Minibinder variants against small ribosomal subunit protein bS6

The target is small ribosomal subunit protein bS6 from Fusobacteriia.

Target sequence: MTNYEIMFILSTQLTEEEKKANVEKVESILTQAGATEVKTEIMGDRKLAYPIKKKENGYYVLTKFSMDGTQLTEVEKKLNISEYLMKYMIVKL

Starting binder sequence: GSFRELAEIVKPGSEIKIEKVSENTYKLKVDDRVFTLTLKDGNVYVTYGDFEASFNSSKETEKNLKAEIIQFAGFERDDAYPFLLAIELILQ

Co-folded model of the target and the binder:
Amino acid sequence: MTNYEIMFILSTQLTEEEKKANVEKVESILTQAGATEVKTEIMGDRKLAYPIKKKENGYYVLTKFSMDGTQLTEVEKKLNISEYLMKYMIVKL
Amino acid sequence: GSFRELAEIVKPGSEIKIEKVSENTYKLKVDDRVFTLTLKDGNVYVTYGDFEASFNSSKETEKNLKAEIIQFAGFERDDAYPFLLAIELILQ
């Protein structure tokens, strides 16, 4: 088990219900890969350093979790096909 | 390695340089530190000592990796969490 952080960015144009649902989708990807101690913190709307899909702002979310490192590639594959994500970064703690 | 630790490395005014060293490998110099970036399977993998991170690749990443660095350069922030700034500063 290794500790990780993921920061992911959603469109600010989503409704609050859609933002919540997409956060839950990311959390589900993690738990389906065996992640535990999943804790999510909403960071909120922030200006992007450069436009993504012509958007100037993003809705930033931080999730901390513990997971077997062998599952990282499977998590990344699922995140990469998740069209609701503008961008994400995973850091190993 | 954490987003908070990465904010300690990349600060407003940090000098950031990128050099392609092979087909799928770049060196990212942030002030006096050199990170290795490896492109693989739609992701960029970053290493520096024990620091390890990955982020999803895009066409913009492949064309302008320096612009990806600046994605984390939101030097304008409130006092909330330096790690959000670090996410915008890390790798890029």

All structures and changes in binding described here come from computation, not from measurement.

The I87V variant is predicted to bind the target better than the starting design. In helix 3 of the binder, I87 rests against target M7, while valine, a carbon shorter, makes no lasting contact with the target. Losing a hydrophobic contact does not explain the gain. I87V is kept, and this variant becomes the working design.

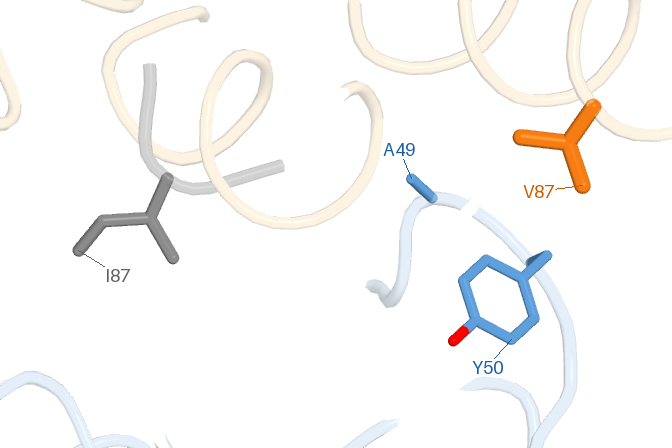
I87V near target A49 and Y50, with the old binder laid onto the new pose, the old side chain gray, the new one orange and target residues blue. Dashes in these pictures mark polar contacts in a single prediction; the text follows the consensus of the predictions, so the two can differ.

Carrying I70L, the binder is predicted to bind less well than the working design. Either isomer at this helix 2 position only grazes target A49, and binder Q71 gains a hydrogen bond to the backbone of target Y50. These contacts leave the loss unexplained, and I70 stays.

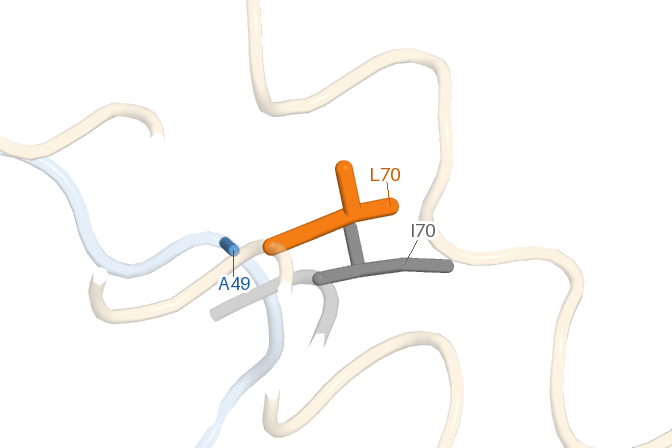
I70L beside target A49.

For N56W, Q71D and A80G together, the predicted effect on binding is unfavorable. In strand 5, binder N56 lies against target K87 and Y88 and hydrogen bonds to the Y88 backbone. Tryptophan contacts target N80 and Y88 but lacks that bond. In helix 2, D71 keeps the glutamine's contacts with target L48 and A49 and adds a salt bridge to K87, while binder position 80 has no steady contact either way. The lost hydrogen bond may matter, but no mutation can be singled out, and none is kept.

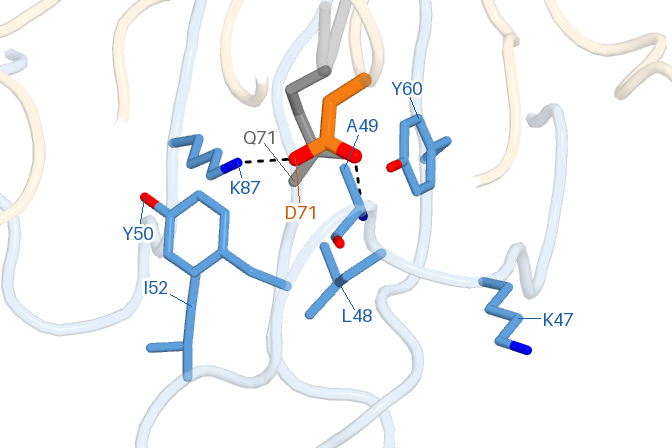
Q71D among target K47, L48, A49, Y50, I52, Y60 and K87.

S2R, F3I and A53V make the binder's predicted binding far worse. In helix 1, binder F3 nestles among target E5, I6, M7, L62, M89 and V91, with a hydrogen bond from its backbone to E5. Isoleucine reaches only V91. Binder R2 leans on target L93, and V53 meets target M89 and V91 as alanine does. Removing the ring from a largely hydrophobic patch is a plausible cause, though the other mutations may contribute. The set is dropped.

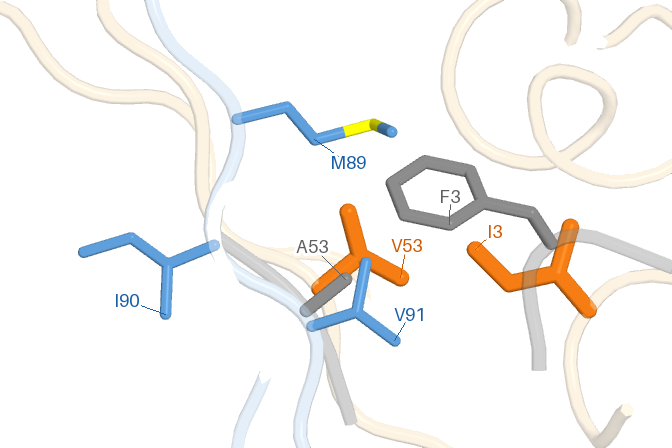
F3I and A53V with target M89, I90 and V91, the old binder laid onto the new pose.

With E68K, Q71E and V87I, the modelled grip on the target is far looser than before. In helix 2, binder E68 hydrogen bonds to target Y50 and forms a salt bridge with K87, and lysine, with the opposite charge, does neither. E71 loses the glutamine's hold on target L48 and A49, the restored binder I87 makes no steady contact, and the pose shifts. Disruption of helix 2's polar contacts probably contributes, and the working design is unchanged.

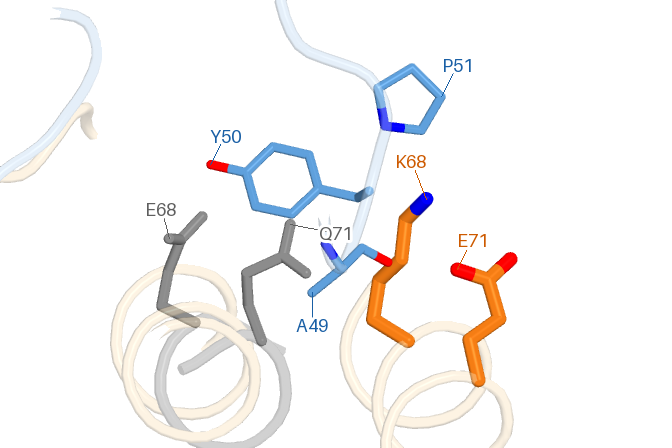
Q71E and E68K near target A49, Y50 and P51, the old binder laid onto the new pose.

The K66I variant is predicted to bind the target better. Neither lysine nor isoleucine at this helix 2 position engages the target, but binder A80 in helix 3 now settles against target A49. The benefit may be indirect, perhaps through how the binder's helices sit together. K66I joins I87V in the working design.

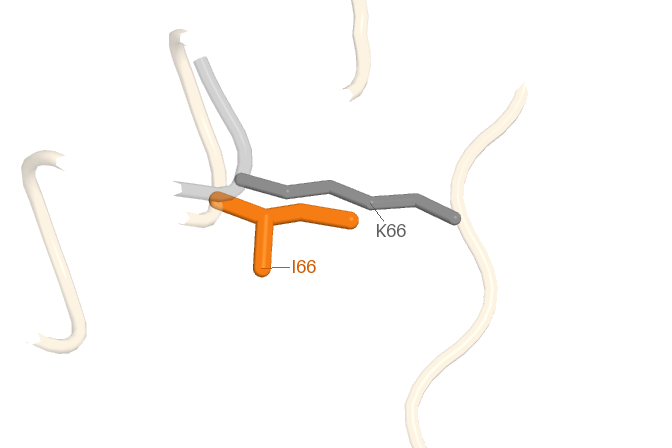
K66I, with no target residue close enough to draw.

Carrying F3M, S54V and F72Y, the binder is impaired in predicted binding. M3 keeps much of the phenylalanine's footprint but loses target I6 and L62. In strand 5, V54 preserves the backbone pairing with target I90 but has no hydroxyl to bond with target E76. In helix 2, Y72 gains a hydrogen bond to the target Y88 backbone and gives up I9 and K87. New contacts from binder N43, N56 and F75 apparently fail to compensate, and the mutations are discarded.

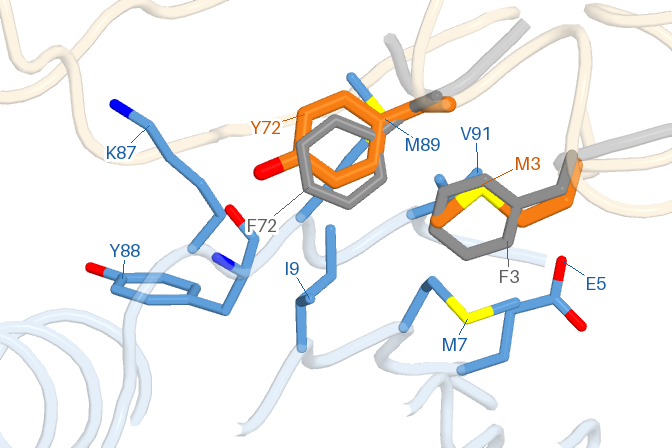
F3M and F72Y with target E5, M7, I9, K87, Y88, M89 and V91.

N24D, P82A and L91N together are predicted to make the design bind better. Binder position 24 is in a loop, 82 and 91 are in helix 3, and none has a steady target contact before or after. Elsewhere, binder S58 gains a hydrogen bond to target K87. Alanine generally suits a helix better than proline does, but the gain cannot be assigned to any one mutation. All three enter the working design.

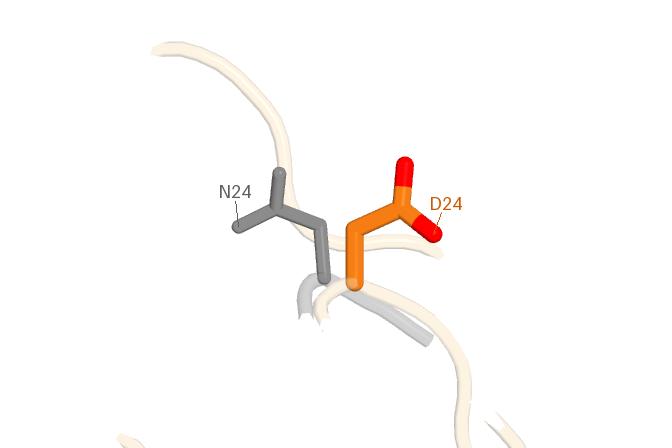
N24D, with no target residue near enough to show.

With S54K, N56Y and Q71D, the expected grip on the target is far looser. The variant cannot be placed reliably on the target, so its contacts are unknown. In the working design, S54 hydrogen bonds to target E76, N56 to the backbone of target Y88, and Q71 to target Y60 and the A49 backbone. Changing these polar side chains together may remove too much of what positions the binder. None of the mutations is retained.

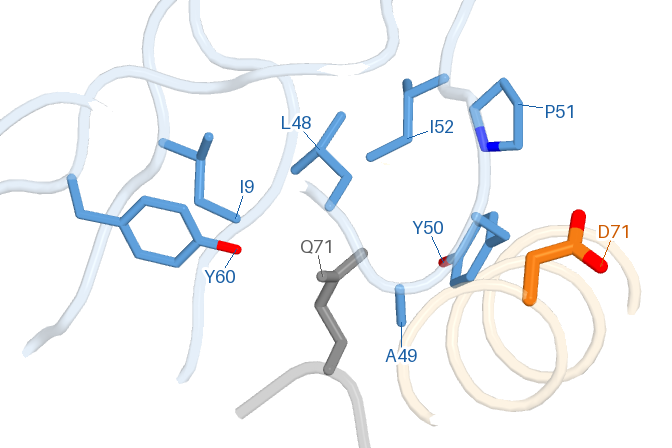
Q71D laid onto the earlier design's pose, with target I9, L48, A49, Y50, P51, I52 and Y60.

The A53Y variant is computed to bind the target far worse. Tyrosine touches target M89 and V91 just as alanine does, but nearby binder residues lose their partners: F51 leaves target V91, N56 its bond to the Y88 backbone, and S58 its bond to K87. A bulky ring here seems to keep strand 5 from seating properly, so A53 stays.

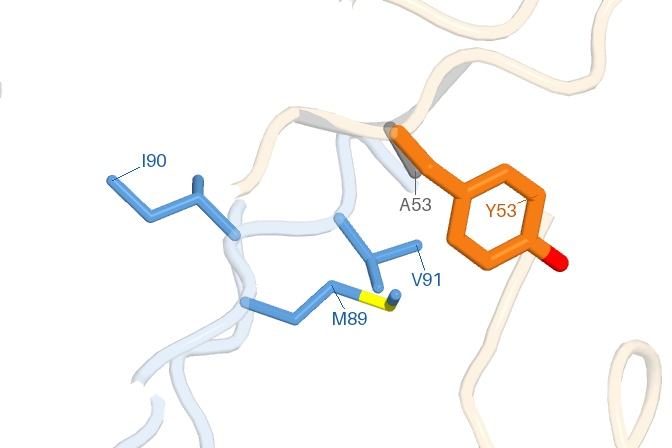
A53Y against target M89, I90 and V91.

Carrying F75Y, the binder is essentially unchanged in predicted binding. Both rings at this helix 2 position lie against target M7, M43 and Y60, and both residues hydrogen bond through their backbone to target R46. The added hydroxyl finds no target partner, and the bond from binder S58 to target K87 disappears at little apparent cost. The working design keeps F75.

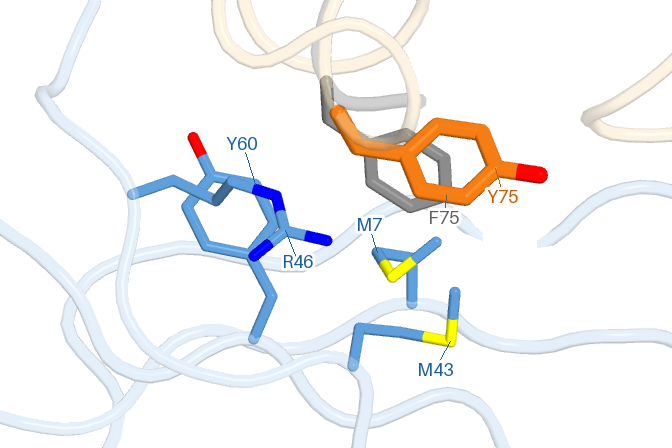
F75Y with target M7, M43, R46 and Y60.

Q71D on its own has a strongly unfavorable predicted effect on binding. Binder Q71 lies along target loop residues L48, A49 and Y50 and hydrogen bonds to the A49 backbone and to Y60. Aspartate keeps A49 and gains a salt bridge to target K87, but loses L48, Y50 and Y60. The pose shifts, and binder L6, S58 and A80 lose contacts too. The longer, neutral amide appears to suit this loop in a way that a new charge pair cannot replace. Q71 stays.

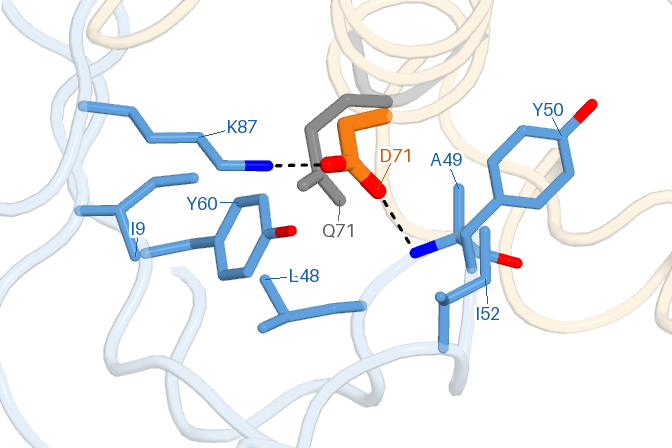
Q71D among target I9, L48, A49, Y50, I52, Y60 and K87.

N43S, E52D and A67W make predicted binding worse. In strand 4, binder N43 hydrogen bonds to target N80 and Y88, whereas serine only brushes target E76 and N80. In strand 5, D52 keeps the backbone pairing with target K92 but loses the salt bridge. In helix 2, W67 meets target Y50 as alanine does. The shortened polar side chains probably fall short of their partners, although neither is tested alone. The set is not kept.

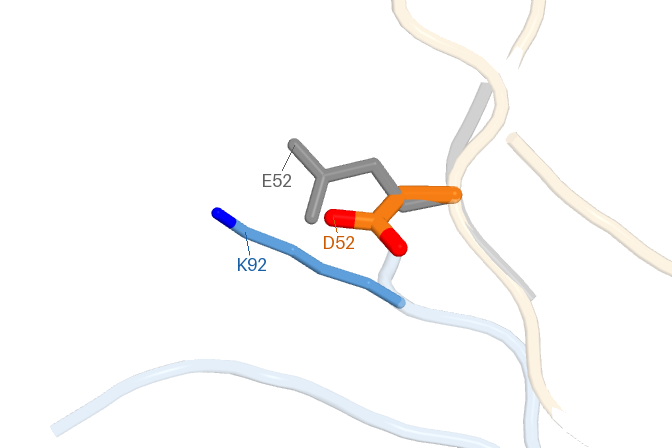
E52D beside target K92.

With D24N, Q71R and E76D, the binder's modelled grip is much looser than before. Arginine only skims target K47, A49 and Y60 and makes none of the glutamine's hydrogen bonds. In the binder's loops, position 76 loses a faint contact with target R46 and position 24 remains out of contact. Binder Y81 gains target Y50, while S58 loses K87. The result fits a need for glutamine at 71 without isolating it, and the working design stands.

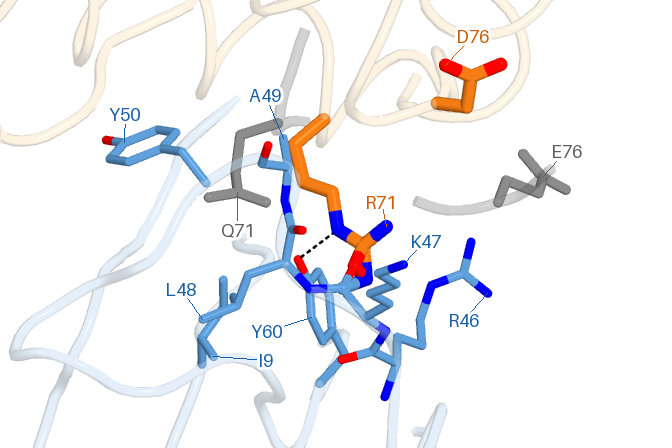
Q71R and E76D with target I9, R46, K47, L48, A49, Y50 and Y60.

The G1D variant is predicted to bind the target worse. The binder's N-terminal glycine lightly touches target V91, K92 and L93. Aspartate instead lies against target L62, with its negative charge close to that of target E5. Binder F3 loses its backbone hydrogen bond to E5, and binder S2 bonds there in its place. Charge repulsion and the rearranged terminus are likely causes, and G1 stays.

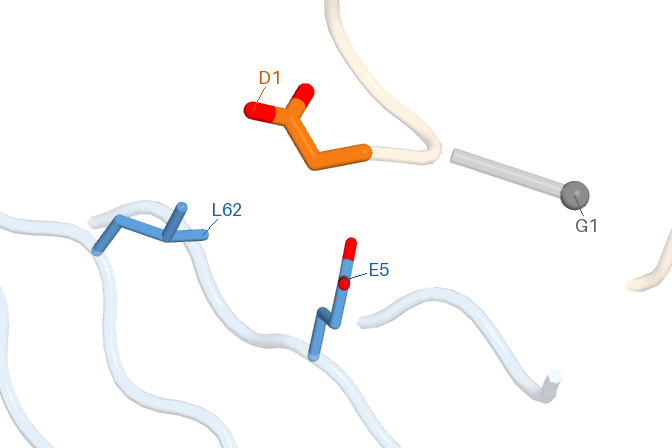
G1D near target E5 and L62, the old binder laid onto the new pose.

Carrying F3S, the binder is severely impaired in predicted binding. Serine keeps the backbone hydrogen bond to target E5 and adds another from its side chain, but the ring's packing against target E5, I6, M7, L62, M89 and V91 is gone. Binder F72 also loses target I9. This single mutation suggests that covering the hydrophobic patch is worth much more than an extra polar bond. F3 is retained.

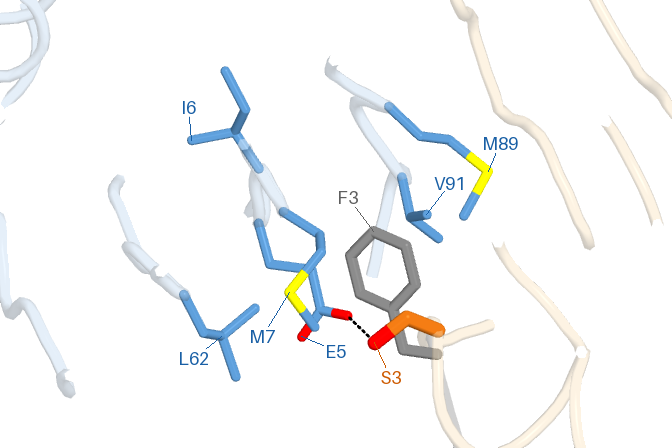
F3S with target E5, I6, M7, L62, M89 and V91.

For S54M, F72V and E76R in the binder, the computed effect on binding is strongly unfavorable. F72 spans target M7, I9, K87, Y88 and M89, while the smaller valine reaches only M89. M54 keeps the backbone pairing with target I90 but loses the hydrogen bond to target E76. Binder R76 only grazes target M7 and R46, and binder N43 loses its bond to target Y88. The missing ring and hydroxyl may both contribute, and the mutations are dropped.

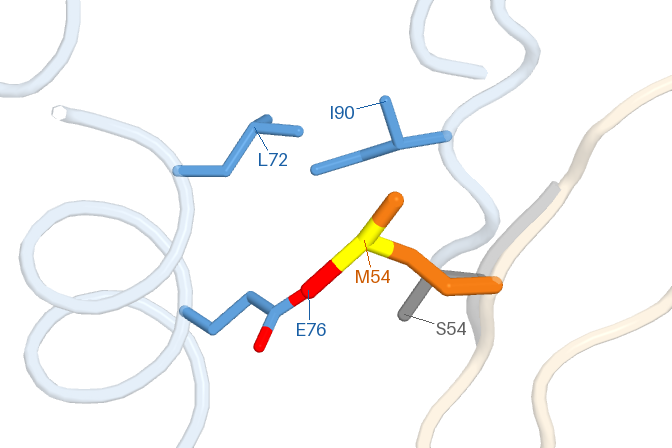
S54M with target L72, E76 and I90.

F51V makes the design bind far worse in the prediction. In strand 5, binder F51 rests on target V91, whereas valine has no lasting target contact. The pose shifts, and helix 1 loses both the F3 backbone bond to target E5 and the L6 contact with target M89. The large ring may therefore help hold the neighboring interface in place. F51 stays.

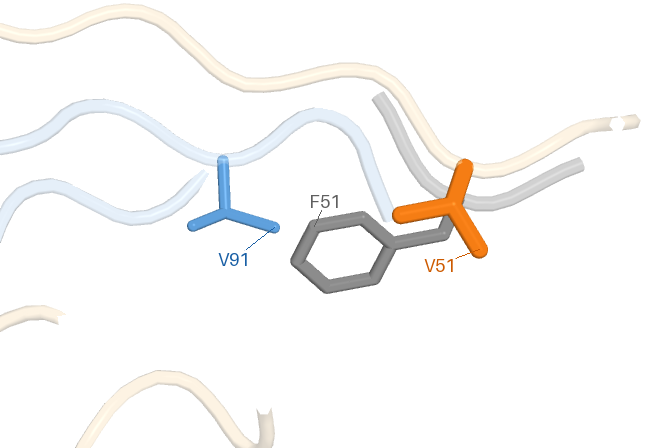
F51V beside target V91.

The best design overall carries N24D, K66I, P82A, I87V and L91N. It is predicted to bind far better than the starting design, and its interface is modelled with confidence.

Final binder sequence: GSFRELAEIVKPGSEIKIEKVSEDTYKLKVDDRVFTLTLKDGNVYVTYGDFEASFNSSKETEKNLIAEIIQFAGFERDDAYAFLLAVELINQ

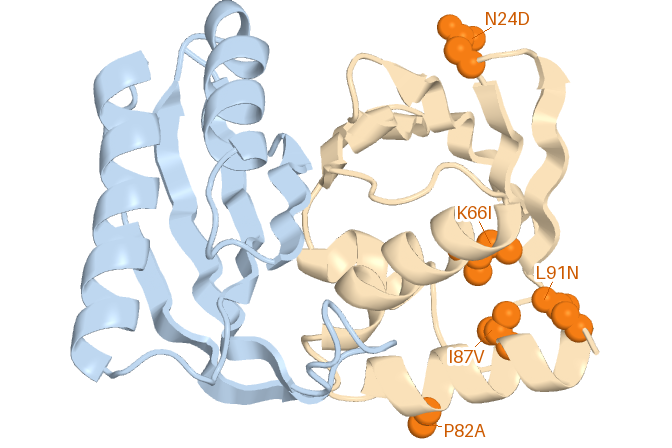
The whole final complex, with the target pale blue, the binder pale orange and the side chains that differ from the start as orange spheres.

The predictions favor a binder that covers the hydrophobic face of the target's sheet, around M7, L62, M89 and V91, with aromatic side chains. Single mutations support phenylalanine at binder positions 3 and 51, the evidence for F72 comes only from combined mutations, and position 75 accepts phenylalanine or tyrosine. Binder strand 5 pairs through its backbone with target I90 and K92, and fares best with a small residue, alanine, at 53.

Around this core, the predictions favor polar side chains of matching length and charge, most clearly binder Q71 against the target loop from L48 to Y50. Combined mutations also point to keeping binder E68 for target Y50 and K87, E52 for target K92, S54 for target E76, and N43 and N56 for target Y88. The changes to avoid are shrinking the aromatic anchors, adding bulk at 53, putting a charge at 71 and bringing an acidic residue close to target E5. Every predicted gain comes from mutations whose new side chains make no steady target contact, so the favored approach is to preserve the interface residues and adjust the scaffold behind them.